User: The target is a DUF695 domain-containing protein from a Chloroflexota bacterium: MSTWFGISTEFTLKPDYDPAALTAAIAAYNDATTPTAARLVDAETLRVETEGEMGCDTPDRLRAGLADLVERFGDGQPVKVHVISEYDYEGRSYSYWLGPKAAVLVALAQELAWRQETLAAAYNQQIGLLVDTADDAFCATEGW
The starting minibinder is: MTKEEKLVELAKQFLEDNKEALIFLRKNSEKFEDIGDEIYEIFQFLEDIFDDRIDNEELREQYKEIFR

Predicted starting complex, target first:
């Protein structure tokens, strides 16, 4: 059984990481999840990016393994992770935060602040779609 | 005040200030194609806060009221 899943993030590595330990961790991550999911962009930046059909247990391994990579090798900043769900890229995307607890709490507070600012826009957009739907229903009734 | 306590206060205020909008968006998200994804992201973010990041019963109860 398979599912469509994608994950995408990039984060800065701590300044004094052990290169051999990181190389081994990248290899282990890719072996446990999907080939080439994790790779170095350069000496300071790790990218984790993969998308496609994969085993039903692979999404959990991608998430858990990424949390471990961020904990062991991240620079202490919060890391935003983007996800595409199994129903396709157009319908099921979301994000979440990884990192040390204190850093993640700050990121969550900042996201709460901007979501409060943009919630009215999402609400108004949905009201606009209700009006358009009512117009379509009216036109269908009249379109005899 | 700790960072966690501050986040709890911000989250409670967010839920109180936006309760009607959140309920409306939840109830209507399946009716609207592209807005559904934005609403999904908002609720996934809130669930992450309440399930994994903050252990606060009062906040969790306030969040659950939106889904009743």
């Amino acid at each position: 059984m398979s599912t469509w899943f994608g994950i995408s993030t990039e984060f800065t590595l701590k300044p004094d990481y052990d290169p051999a330990a990181l190389t081994a961790a990248i290899a282990a991550y890719n072996d446990a999840t999907t080939p080439t999911a994790a790779r170095l962009v350069d000496a300071e930046t790790l990218r984790v990016e993969t998308e496609g059909e994969m085993g039903c247990d692979t999404p959990d391994r991608l998430r858990a393994g990424l949390a471990d990579l961020v904990e062991r090798f991240g620079d202490g900043q919060p890391v935003k992770v983007h996800v595409i769900s199994e129903y396709d890229y157009e319908g099921r995307s979301y994000s979440y935060w990884l990192g040390p607890k204190a850093a993640v709490l700050v990121a969550l507070a900042q996201e709460l602040a901007w979501r409060q600012e943009t919630l009215a826009a999402a609400y108004n957009q949905q009201i606009g779609l209700l009006v358009d739907t009512a117009d379509d229903a009216f036109c269908a009734t009249e379109g005899w | 005040m700790t960072k966690e306590e501050k986040l709890v206060e911000l989250a409670k205020q967010f839920l109180e200030d936006n309760k009607e909008a959140l309920i409306f968006l939840r109830k209507n998200s399946e009716k609207f194609e592209d807005i559904g994804d934005e609403i999904y992201e908002i609720f996934q973010f809130l669930e992450d806060i309440f399930d994994d990041r903050i252990d606060n019963e009062e906040l969790r109860e306030q969040y659950k009221e939106i889904f009743r």
Where do they meet?

Expert: Mainly along the target's helical stretch from K101 to L130, rich in leucines, and a neighbouring strand around Y94. Binder helix 1 contributes L7, F14, F24 and L25, and helix 2 adds I42, F45 and a salt bridge from E41 to target R115. All structures and outcomes here are computed predictions, untested by experiment.

User: What does N28Q do to the binder?

Expert: It is predicted to boost binding. N28, in helix 1, has no lasting contact, whereas glutamine hydrogen-bonds to target Q126, probably thanks to its extra reach. Binder F32 and I35 lose some packing, but this variant becomes the parent.

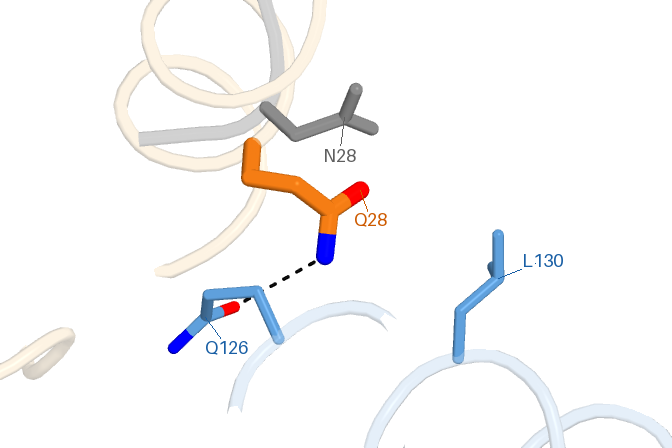
N28Q near target Q126 and L130, with the old side chain gray, the new one orange and target residues blue. Throughout, dashed lines are the polar contacts of just the one model drawn; the text goes by what most predictions agree on, which may be fewer bonds.

User: And E4P with F24Y?

Expert: Predicted binding diminishes sharply, and the variant cannot be placed reliably. In the parent, E4 pairs with target K101, and F24 lies against target Y123, Q126, I127 and L130. Proline removes the charge and tyrosine brings a hydroxyl to a largely greasy patch, so either could be responsible.

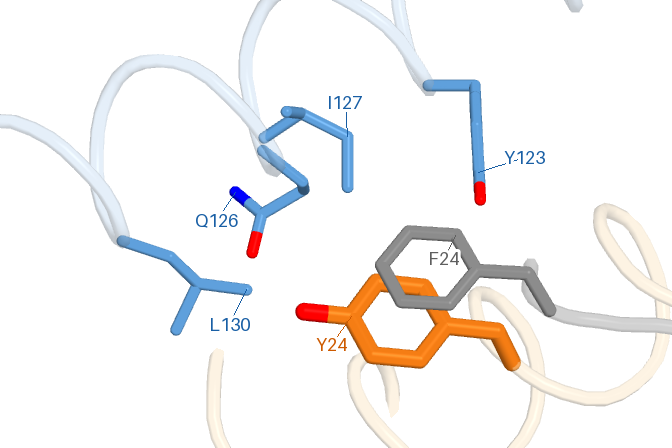
F24Y with target Y123, Q126, I127 and L130.

User: L25K and E47L?

Expert: These are predicted to diminish binding, leaving the pose uncertain. L25 nestles among target L119, A122, Y123 and Q126, while E47 has no regular partner. Burying lysine's charge is the likelier problem.

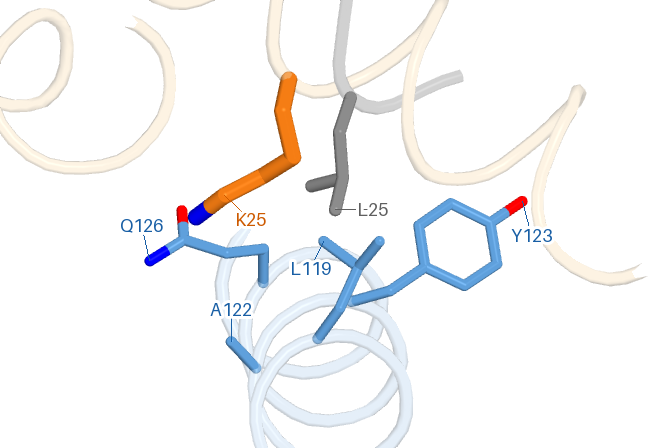
L25K among target L119, A122, Y123 and Q126.

User: How about D37T with F45Y?

Expert: The pair is expected to diminish binding, with no dependable pose. Threonine cannot keep D37's salt bridge to target R92, and a hydroxyl may fit poorly where F45 meets target E111, L112 and R115.

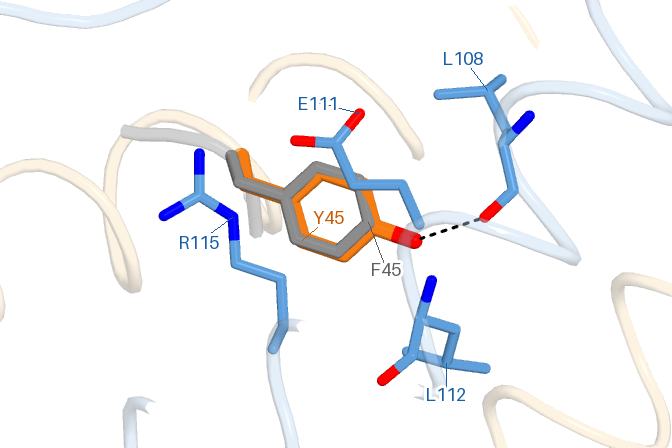
F45Y beside target L108, E111, L112 and R115.

User: E33Y and I35Q?

Expert: Predicted binding is essentially unchanged, so the parent stays. Tyrosine removes a like-charge encounter with target E90 but finds no partner. Position 35 only grazes the target with either side chain.

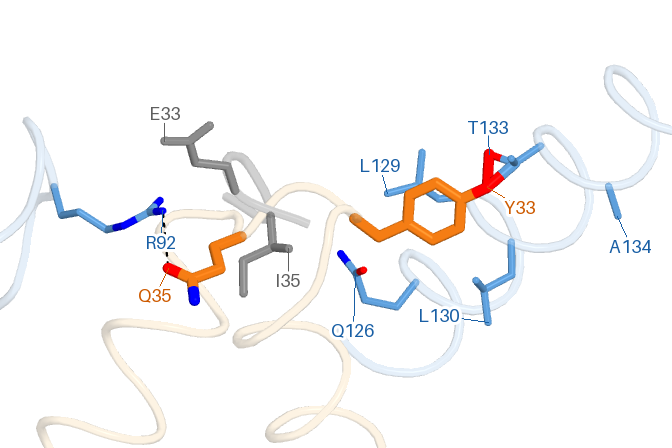
E33Y and I35Q near target R92, Q126, L129 and L130, with the old binder laid onto the new pose.

User: What about D48H?

Expert: It is predicted to diminish binding. D48, in helix 2, has no persistent contact in this parent, and histidine adds one with target Y96, so the contacts do not explain the loss.

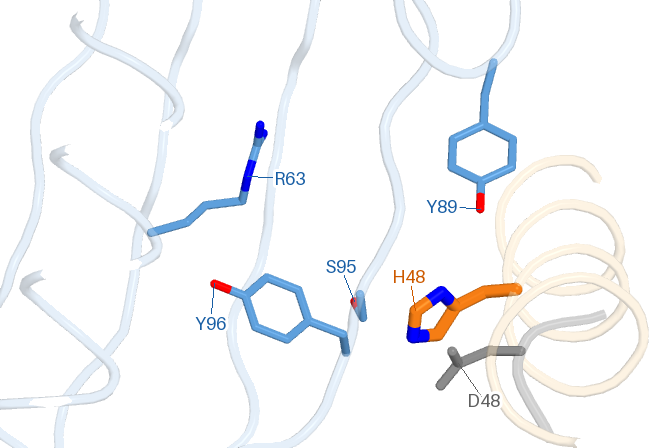
D48H near target R63, Y89, S95 and Y96.

User: D37Q with L46F?

Expert: Together they are predicted to boost binding greatly, giving a new parent. Position 37 trades its salt bridge with target R92 for hydrogen bonds to the side chain and backbone of target S93. F46 brushes target L112, where L46 had no stable contact. Glutamine's amide plausibly suits the strand, but neither mutation is tested alone.

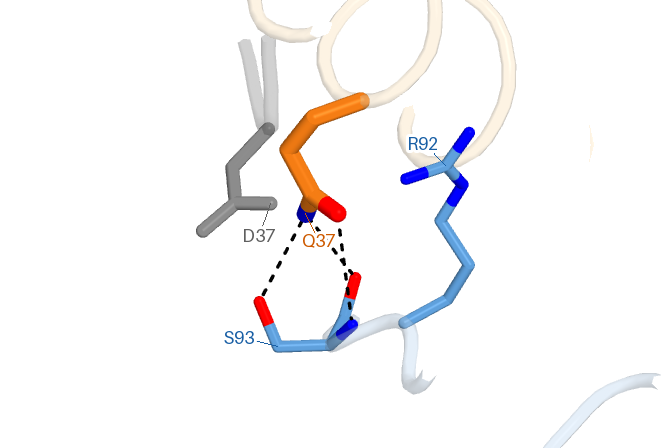
D37Q beside target R92 and S93.

User: Q13K and Q44M?

Expert: The prediction is a boost in binding, and both are carried forward. Position 13 stays clear of the target, and position 44 rests against target Y94 before and after. Nonpolar methionine may suit that ring better, though lysine could help indirectly.

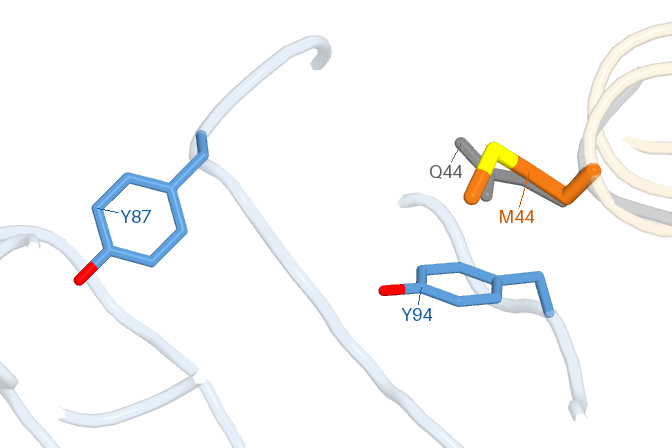
Q44M with target Y87 and Y94.

User: What happens with A21I and L25F?

Expert: Modelled binding diminishes. Both larger helix 1 side chains keep their partners and also reach target L119, but hydrogen bonds from binder Q28 to target Q126 and binder E38 to target T118 disappear. The added bulk may nudge the helices out of position.

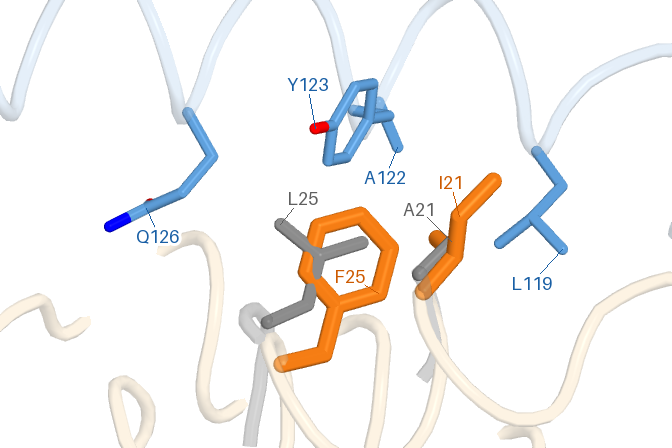
L25F and A21I against target L119, A122, Y123 and Q126.

User: And L25F with I54V?

Expert: This variant is predicted to diminish binding severely. F25 again reaches target L119, while binder Q28 and F32 lose packing around target Q126 and L129. Valine, in a loop, also gives up I54's faint contact with target L105. Crowding at 25 would fit both L25F variants, without being proven.

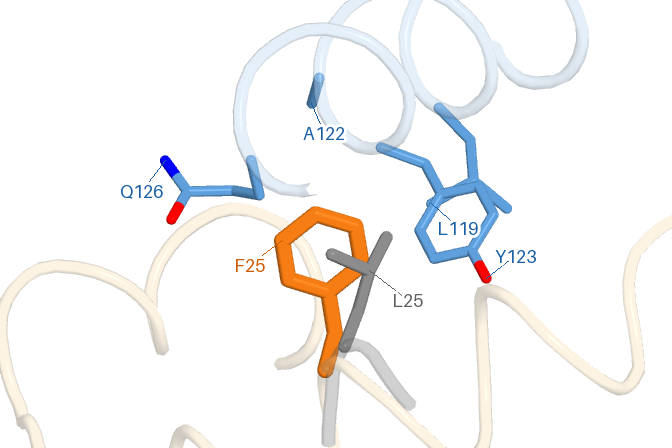
L25F amid target L119, A122, Y123 and Q126.

User: L10K with D52L?

Expert: They are expected to diminish binding. L10 skims target A109 and L112, and lysine retains only L112. L52 newly grazes target K101, V104 and L108, but binder R53 loses its hydrogen bond to target W97's backbone. That loss, or a charge beside a nonpolar patch, could be the cost.

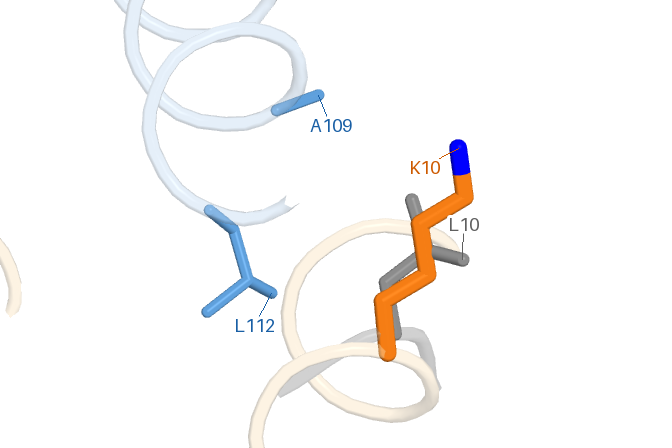
L10K near target A109 and L112.

User: A21I with E47I?

Expert: Predicted binding is greatly diminished. I21 adds target L119 to alanine's contact with Y123, and position 47 stays off the interface. Binder E38 and I42 lose packing against target T118 and L119, though the size of the drop is hard to explain.

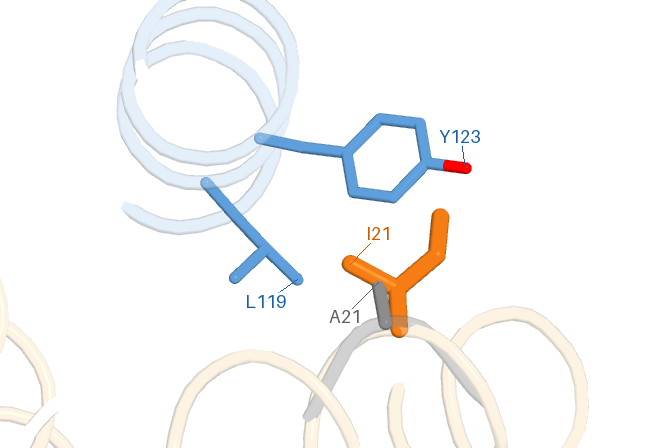
A21I beside target L119 and Y123.

User: A21I with D48H?

Expert: This combination is predicted to diminish binding. In the current parent, D48 forms a salt bridge with target R63 and a hydrogen bond to target W97's backbone. Histidine hydrogen-bonds to R63 and the backbone of target S95 instead, and binder D52 replaces D51 as R63's charged partner. I21 again reaches target L119.

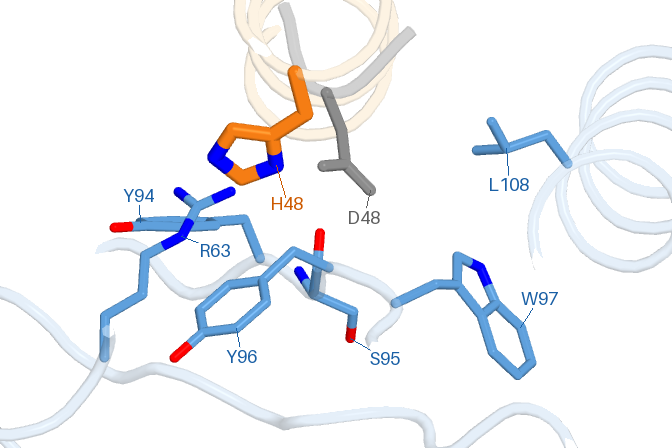
D48H among target R63, Y94, S95, Y96 and W97.

User: E38L and I49L?

Expert: Binding is predicted to stay about level, and neither is kept. L38 still touches target T118 but cannot hydrogen-bond to it, and L49 sits more loosely against target L108. E38's hydrogen bond therefore looks dispensable.

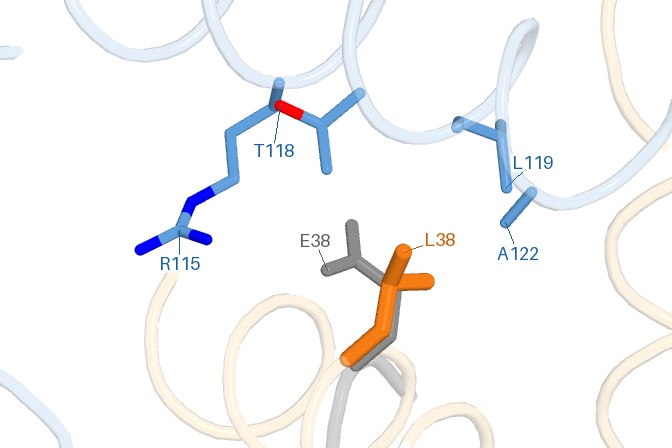
E38L near target R115, T118, L119 and A122.

User: A21I with D34E?

Expert: Predicted binding hardly moves, so the parent stands. I21 reaches target L119 as before, and the longer E34 turns a glancing contact with target Q125 into a hydrogen bond. Either isoleucine is tolerated, or the new bond offsets its cost.

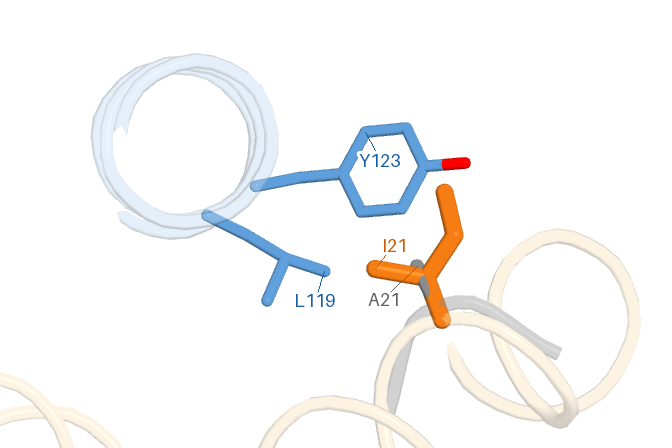
A21I with target L119 and Y123.

User: And D48H alone on this parent?

Expert: It is predicted to diminish binding. Histidine touches target Y94 and Y96 and hydrogen-bonds to R63, but forfeits the salt bridge and the bond to W97. Since D48H also hurt before those contacts appeared, they cannot be the whole reason. A small acid may simply suit this spot better.

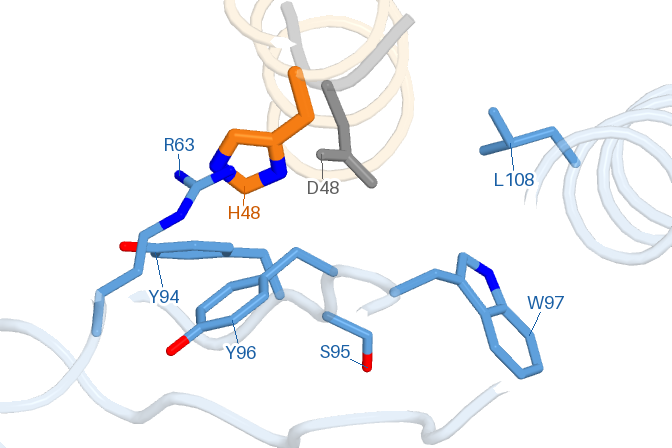
D48H next to target R63, Y94, Y96 and W97.

User: E41D with R53M?

Expert: A large loss of binding is predicted. D41 keeps the salt bridge with target R115. M53 escapes the like charge of target R63 and spreads over target K101, V104, L105 and L108, but drops the hydrogen bond to W97's backbone. That bond may matter, or the shorter aspartate may pull helix 2 out of place.

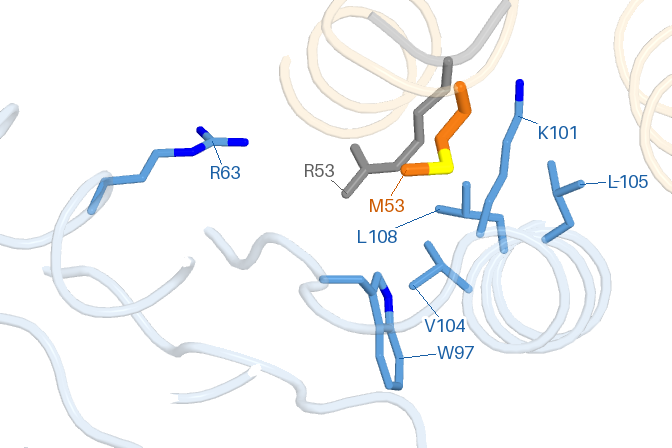
R53M among target R63, W97, K101, V104, L105 and L108.

User: F45N?

Expert: It is predicted to diminish binding drastically. F45 covers target L108, E111 and L112, whereas asparagine touches only E111. Binder F46 settles against L112, apparently without compensating. The leucines seem to need a large nonpolar partner here.

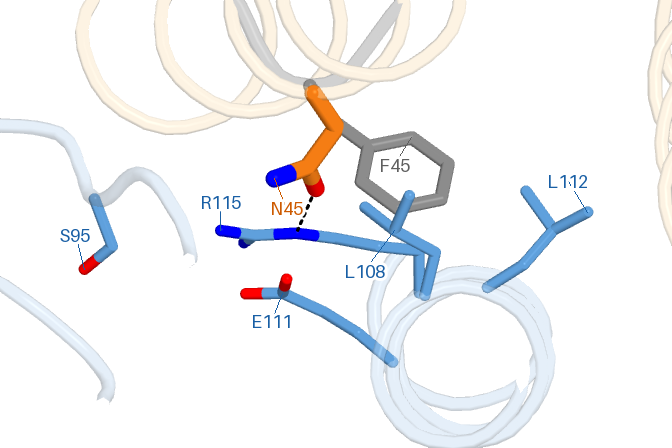
F45N facing target L108, E111, L112 and R115.

User: Which design comes out best?

Expert: The parent carrying Q13K, N28Q, D37Q, Q44M and L46F. Its interface is modelled with confidence, and it is predicted to bind far better than the start.

Its sequence is: MTKEEKLVELAKKFLEDNKEALIFLRKQSEKFEDIGQEIYEIFMFFEDIFDDRIDNEELREQYKEIFR

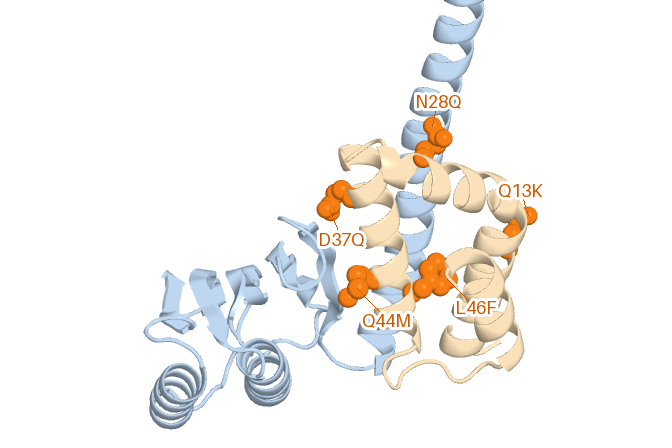
The final complex, with the target pale blue, the binder pale orange and side chains that differ from the start as orange spheres.

User: So what does this target want from a binder?

Expert: The predictions favor nonpolar side chains along its helical face: binder L7, F14 and F45 over target L108 to L119, and F24 and L25 around target Y123. Around that core, they favor glutamine at 28 for target Q126, and an acid at 48, near target R63. Q37 against target S93 and M44 against target Y94 look useful, though each arrives with another mutation. The best design also keeps E41 paired with target R115 and R53 bonded to target W97's backbone.

Single mutations argue against asparagine at 45 and histidine at 48. Paired ones suggest avoiding lysine or phenylalanine at 25, hydroxyls on the rings at 24 and 45, and methionine at 53, while extra bulk at 21 shows no benefit. Touching more of the target does not by itself improve predicted binding.